Client: The target is the GGDEF domain of the uncharacterized 76.5 kDa protein in the phbC 3' region of Thiocystis violacea.

Target sequence: GVHGLVIIDVDGSQGILNALGLTATEKLLRELESLLSKTMTPEESATRMDDFRYGLLAKRETLSKLEALASTLCQQLSGLKPQDRDIKLEVSVSVGVGLFDPPADDAFAMVSRAEKAAAGAKSAGGNQAHVWSA

Starting minibinder: MRIEIELTEEEWDFLRSQAGLPHDELIEIAAEIIKEKYDYPDEKVEQYAGQIVAFVMATGKKKGTRTIIFKDSDD

The predicted pose of the binder on its target:
Amino acid sequence: GVHGLVIIDVDGSQGILNALGLTATEKLLRELESLLSKTMTPEESATRMDDFRYGLLAKRETLSKLEALASTLCQQLSGLKPQDRDIKLEVSVSVGVGLFDPPADDAFAMVSRAEKAAAGAKSAGGNQAHVWSA
Amino acid sequence: MRIEIELTEEEWDFLRSQAGLPHDELIEIAAEIIKEKYDYPDEKVEQYAGQIVAFVMATGKKKGTRTIIFKDSDD
């Protein structure tokens, strides 16, 4: 199979925090975690890497399927809504994939690739998924 | 089923400080942390420990507690 790190960066995170406050923002992030876990297999794991950044250690059969996962996550997570439906807030994520190809790669290379891909997605306007390429 | 294993900042930092150890020994340390806090079967403890070590080694230091999300077999 193909292994990689999928970084999920919440777009406009300061704006979300300002609009919702700490408690409602954490509830929104718990919903993000729930959706994320639904896409996972038992061979995969995820963690919150920073206040608004998640990492998924993914394993899929092919590169194409890993790319599809990243796109699906971007689409599904960008559908998140605050619990208070009176608050008009658009939530989206920028997703970056960094492949892990041992023995040529180490874990730091995988992370760097994922971070660069996620940053590229955010720079391109967010709400999209990028796979790192040379 | 969604499984969450929480590591304290101290536990996370301790694992990272042991990065010079063989991978098997890192997994044993992570497994002991899990066993102290949770009551999972040994095979699951070993699986979760391996994934936790992978995250600890691959990611940078994070302040506060860290929750690792796993999927326990397809529900």
């Amino acid at each position: 199979g193909v292994h990689g790190l999928v970084i999920i960066d919440v777009d406009g995170s300061q704006g979300i925090l300002n609009a919702l406050g700490l408690t409602a923002t954490e509830k929104l992030l718990r919903e993000l975690e729930s959706l994320l876990s639904k896409t996972m297999t038992p061979e995969e794991s995820a963690t919150r890497m920073d206040d608004f950044r998640y990492g998924l250690l993914a394993k899929r059969e092919t590169l194409s399927k890993l790319e599809a996962l990243a796109s699906t996550l971007c689409q599904q997570l960008s559908g998140l809504k605050p619990q208070d439906r009176d608050i008009k807030l658009e939530v989206s994520v920028s997703v970056g994939v960094g492949l892990f190809d041992p023995p040529a790669d180490d874990a730091f290379a995988m992370v760097s690739r994922a971070e660069k891909a996620a940053a590229g997605a955010k720079s391109a306007g967010g709400n999209q998924a990028h796979v790192w390429s040379a | 089923m969604r499984i969450e294993i929480e590591l304290t900042e101290e536990e996370w930092d301790f694992l990272r400080s042991q990065a010079g150890l063989p991978h098997d020994e890192l997994i044993e340390i992570a497994a002991e942390i899990i066993k102290e806090k949770y009551d999972y079967p040994d095979e699951k403890v070993e699986q979760y420990a391996g994934q936790i070590v992978a995250f600890v080694m691959a990611t940078g230091k994070k302040k506060g507690t860290r929750t690792i999300i796993f999927k326990d077999s397809d529900d």

Every structure and every verdict on binding here comes from prediction, not measurement.

The first trial is Q51H, in the binder's third helix. What happens?

Consultant: Predicted affinity rises, and this becomes the parent, the design that further mutations build on. Gln51 hydrogen-bonds to the backbone of target Glu43 and rests against Ser45. His51 lies against Glu44 and Ser45 and hydrogen-bonds to the serine, suggesting that a polar ring suits this spot.

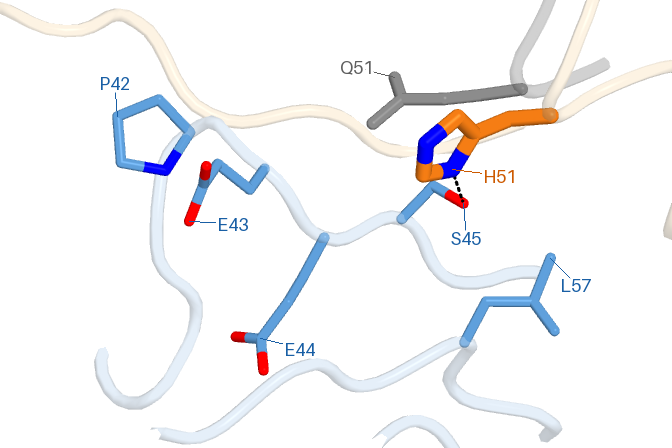
Q51H beside target Pro42, Glu43, Glu44, Ser45 and Leu57, with the old side chain gray, the new one orange and target residues blue. Dashes in these pictures mark polar contacts in a single prediction; some don't hold up in repeat predictions, and the text doesn't count them.

Client: What about K71E, in the second strand?

Consultant: Predicted affinity falls sharply, so Lys71 stays. The lysine hydrogen-bonds to the backbone of target Ser37 and Met40, whereas glutamate only leans on Met40. A carboxylate cannot donate hydrogen bonds to backbone carbonyls, which probably explains the loss.

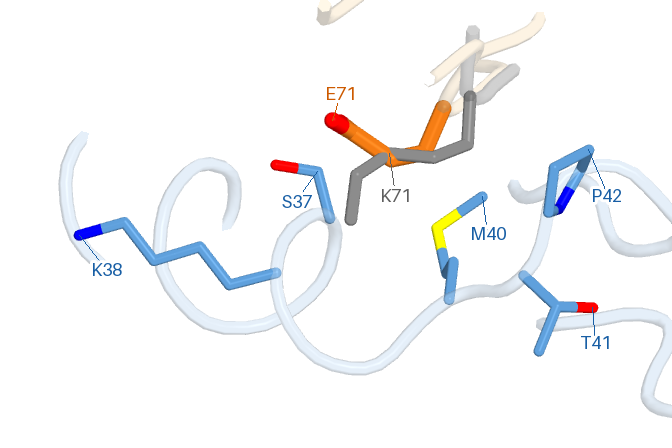
K71E with target Ser37, Lys38, Met40, Thr41 and Pro42.

Client: And R2N+F70R+D72F, across the first and second strands?

Consultant: They are predicted to weaken binding greatly and are dropped. In the parent, Arg2 forms a salt bridge with target Glu33, Phe70 rests on Ser45 and Asp72 grazes Pro42. The mutant cannot be placed reliably on the target, so contacts cannot tell us which mutation is responsible.

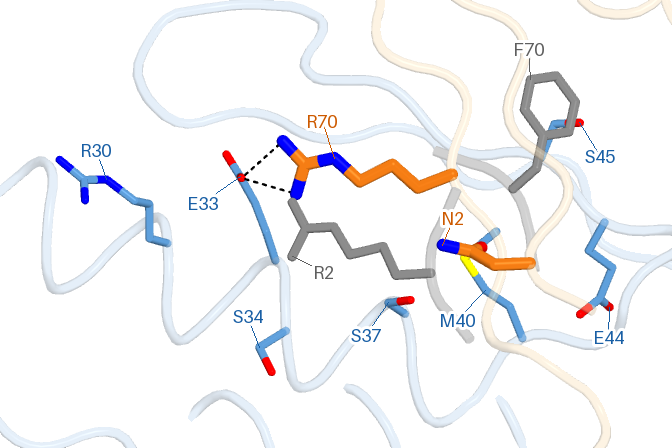
F70R and R2N with target residues including Glu33, Ser37 and Ser45.

Client: What does F70H do alone?

Consultant: It brings a large fall in predicted affinity, so Phe70 remains. Histidine leaves target Ser45 for Ser37 and Met40, and binder Thr67 loses its backbone hydrogen bond to target Thr47. Phenylalanine may help keep the binder's strand aligned with the target's.

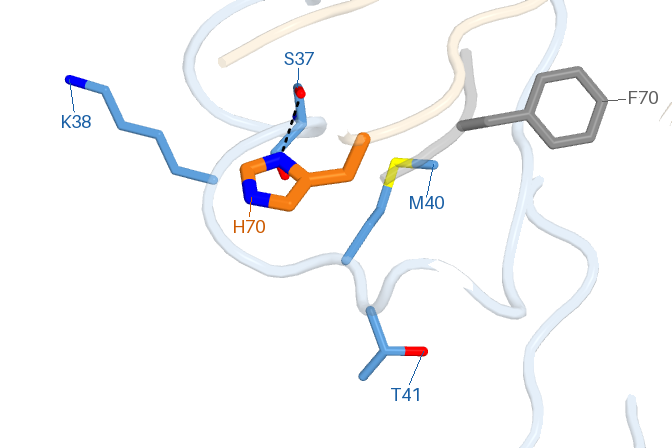
F70H near target Ser37, Lys38, Met40 and Thr41, with the old binder laid onto the new pose.

Client: How does Q47F fare, in the third helix?

Consultant: Predicted affinity is essentially unchanged, and the parent stands. A hydrogen bond to the backbone of target Pro42 gives way to a ring contact with Glu43, apparently an even trade.

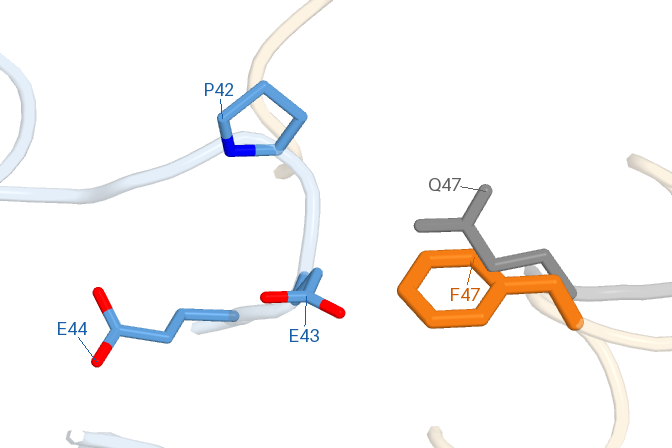
Q47F with target Pro42, Glu43 and Glu44.

Client: And K62N, in the loop before the second strand?

Consultant: Predicted binding holds about level, so Lys62 is kept. It only brushes target Met49, Asp50 and Asp51, and asparagine finds no lasting partner. This side chain seems to contribute little.

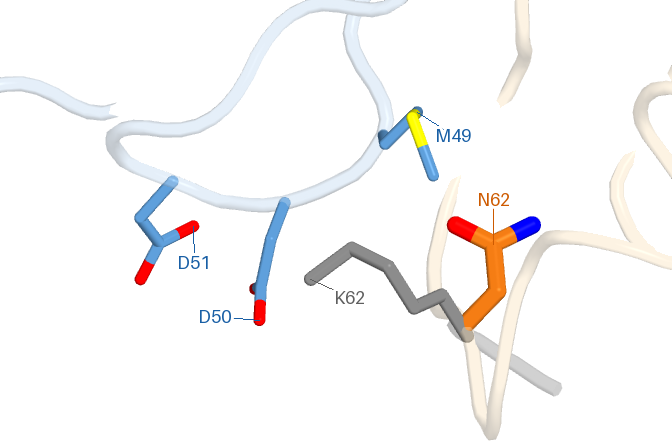
K62N with target Met49, Asp50 and Asp51.

Client: What comes of R2H+F55S+K71R, spanning both strands and the third helix?

Consultant: Predicted affinity falls steeply, and none is retained. Phe55 lies across target Ser45, Ala46, Thr47, Gly55 and Leu57, while the small serine hardly reaches that sheet, and the binder shifts position. His2 trades the salt bridge with target Glu33 for a hydrogen bond to Arg30. Arg71 keeps the backbone bond to Met40 but loses the one to Ser37. Removing the aromatic ring is a plausible cause, though this trial does not isolate it.

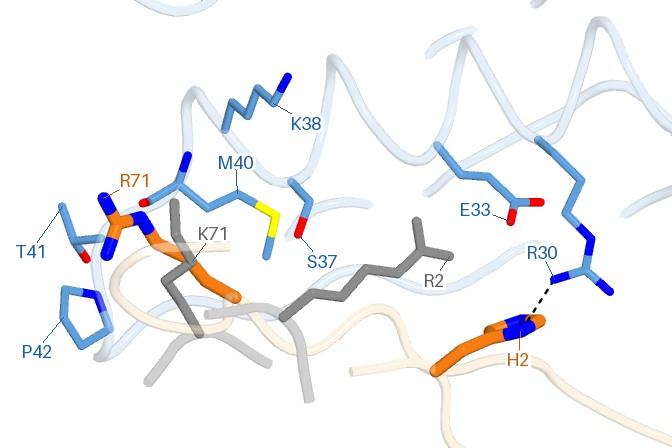
K71R and R2H with target residues including Arg30, Glu33, Ser37 and Met40.

Client: What about F55W?

Consultant: It is predicted to strengthen binding greatly and gives the new parent. Binder Trp55 covers much the same patch as phenylalanine, also reaches target Leu5, Met49 and Leu56, and hydrogen-bonds to Ser45. The larger indole probably fills this partly hydrophobic surface better, while its NH offers the serine a polar partner.

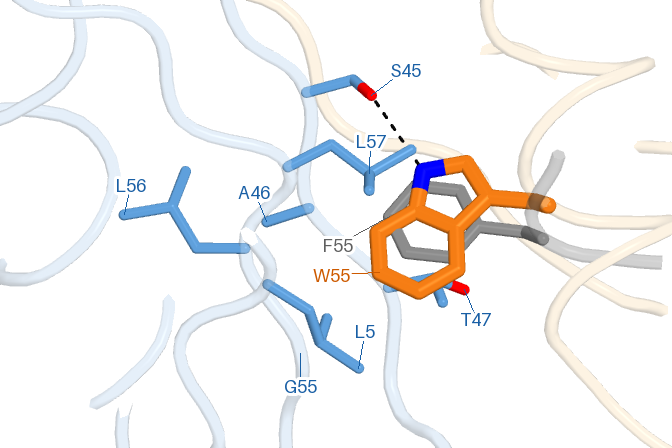
F55W with target Leu5, Ser45, Ala46, Thr47, Gly55, Leu56 and Leu57.

Client: And S73V, in the binder's tail?

Consultant: There is no appreciable change in predicted affinity, so Ser73 stays. Valine sits against target Pro42, which serine only skims, but this peripheral contact appears to add little.

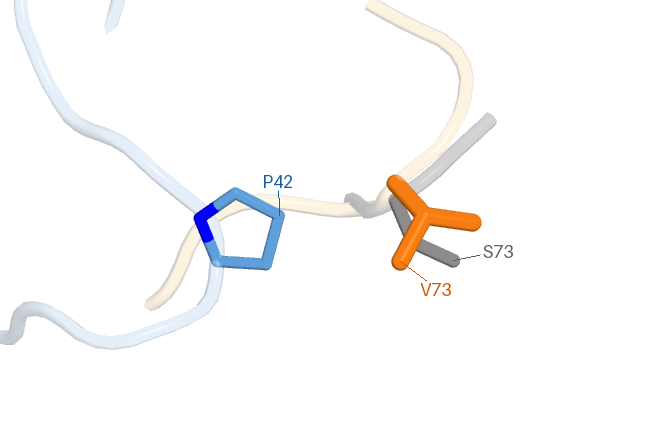
S73V with target Pro42.

Client: How do the strand mutations R2Q+R66Q+K71N turn out?

Consultant: Predicted affinity rises slightly, and all three carry forward. Gln2 gives up the salt bridge with target Glu33, but avoids the like charge of Arg30 and hydrogen-bonds to Ser37. Where Arg66 has no stable contact, Gln66 bonds to target Thr47 and the Arg48 backbone. Asn71 preserves the backbone bonds to Ser37 and Met40, though not the one to Lys38. Neutral amides seem adequate here, but none can take the credit alone.

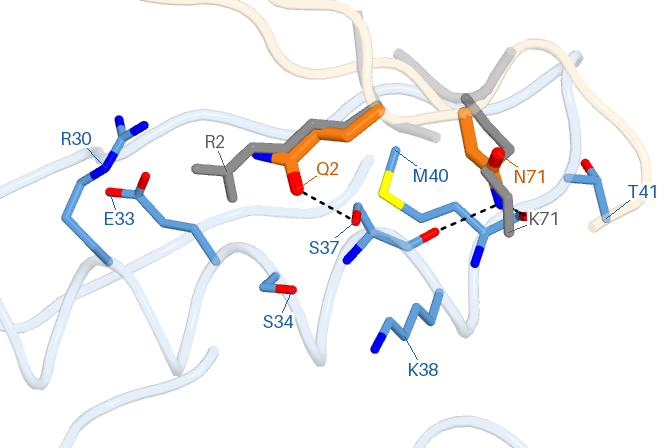
K71N and R2Q with target residues including Arg30, Glu33, Ser37 and Met40.

Client: What about Q2L+E4D+N71R, also in the strands?

Consultant: This set is predicted to weaken binding, so the parent is unchanged. Leu2 still touches target Ser37 but cannot hydrogen-bond to it. Asp4, shorter than glutamate, loses the salt bridge with target Arg30. Arg71 retains the backbone bonds to Ser37 and Met40, so I suspect the first-strand losses.

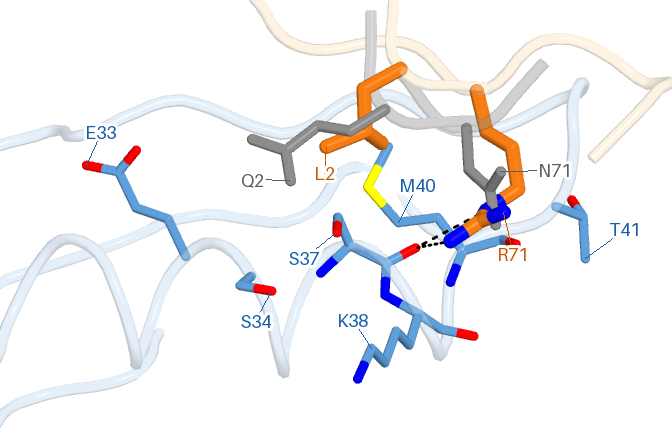
N71R and Q2L with target residues including Glu33, Ser37 and Met40.

Client: And Q47L+T59L+I68V, in the third helix and second strand?

Consultant: A slight rise in predicted affinity makes this the parent. Leu59 settles against target Met49, which threonine scarcely reaches. Leu47 gives up the backbone bond to Pro42, Val68 has looser contact with Thr47 than isoleucine, and binder Trp55 loses its contact with Met49. The hydrophobic pairing of leucine and methionine may outweigh those losses, but the effects are not separated.

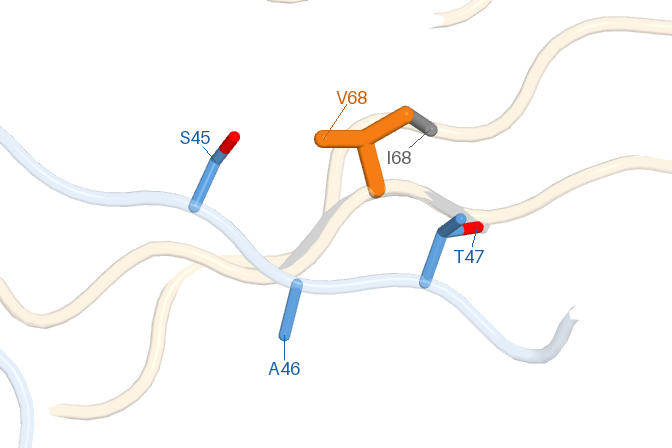
I68V with target Ser45, Ala46 and Thr47.

Client: What happens with Q2R+W55F+V68I, which restores three starting residues?

Consultant: Predicted affinity falls, and the reversions are discarded. Arg2 regains the salt bridge with target Glu33, along with its closeness to Arg30, and Ile68 again meets Thr47. Phe55 lacks tryptophan's contacts with Leu5 and Leu56 and its hydrogen bond to Ser45. Given the result for F55W alone, that is probably the main cost.

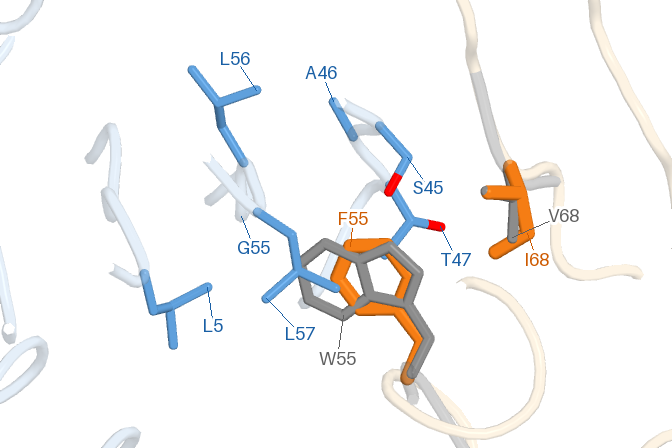
W55F and V68I with target residues including Leu5, Ser45, Thr47 and Leu56.

Client: And N71R by itself?

Consultant: Predicted affinity hardly moves, so Asn71 stays. Arginine keeps the backbone bond to target Ser37 and lies against Lys38 and Met40, though it loses the bond to Met40. This tolerance suggests that Q2L, E4D or both account for the fall in the earlier trial that combines them with N71R.

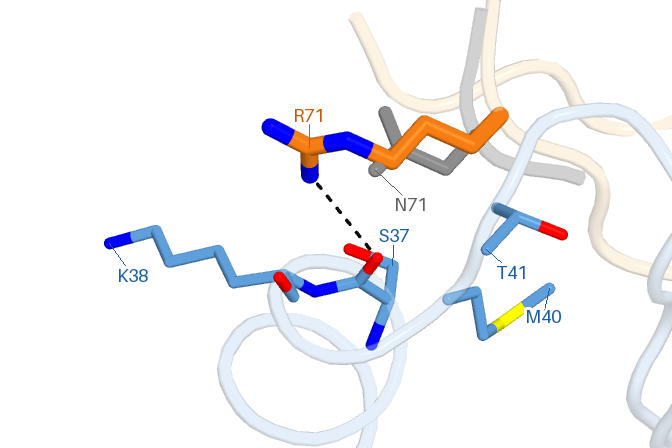
N71R with target Ser37, Lys38, Met40 and Thr41.

Client: Which design is best overall?

Consultant: The one carrying R2Q+Q47L+Q51H+F55W+T59L+R66Q+I68V+K71N. Its predicted affinity is far above the starting design's, and its interface is modelled with confidence.

Final sequence: MQIEIELTEEEWDFLRSQAGLPHDELIEIAAEIIKEKYDYPDEKVELYAGHIVAWVMALGKKKGTQTVIFNDSDD

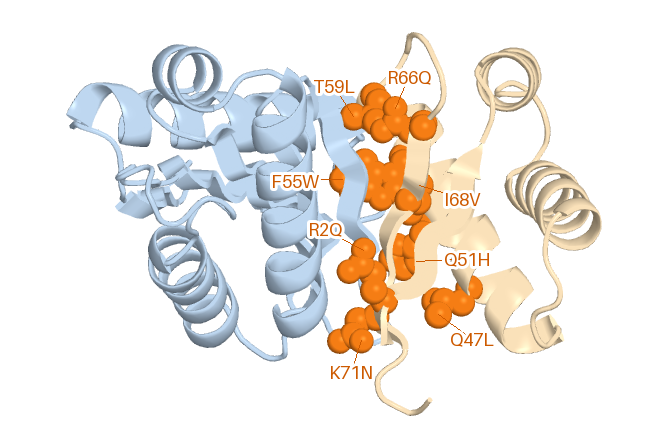
The whole final complex, with the target pale blue, the binder pale orange and side chains that differ from the start as orange spheres.

Client: So what does this target want from a binder?

Consultant: Above all, the predictions favor a large aromatic at binder position 55, with tryptophan covering the target's sheet and hydrogen-bonding to Ser45. They also favor histidine at 51, which engages the same serine. Both preferences rest on single mutations.

Alongside that helix, the models pair the binder's second strand with the target's, through backbone bonds from Thr67 to target Thr47 and from Ile69 to target Ala46. They favor phenylalanine at 70 and a hydrogen-bond donor at 71, either neutral or positive. Evidence is weaker, coming only from combined mutations, for glutamine at 2 and 66, glutamate at 4 facing target Arg30, and leucine at 59 against target Met49.

The tested changes at 47, 62 and 73 make little difference on their own. The predictions argue against an acidic side chain at 71, a polar replacement for Phe70 and a smaller side chain in place of Trp55.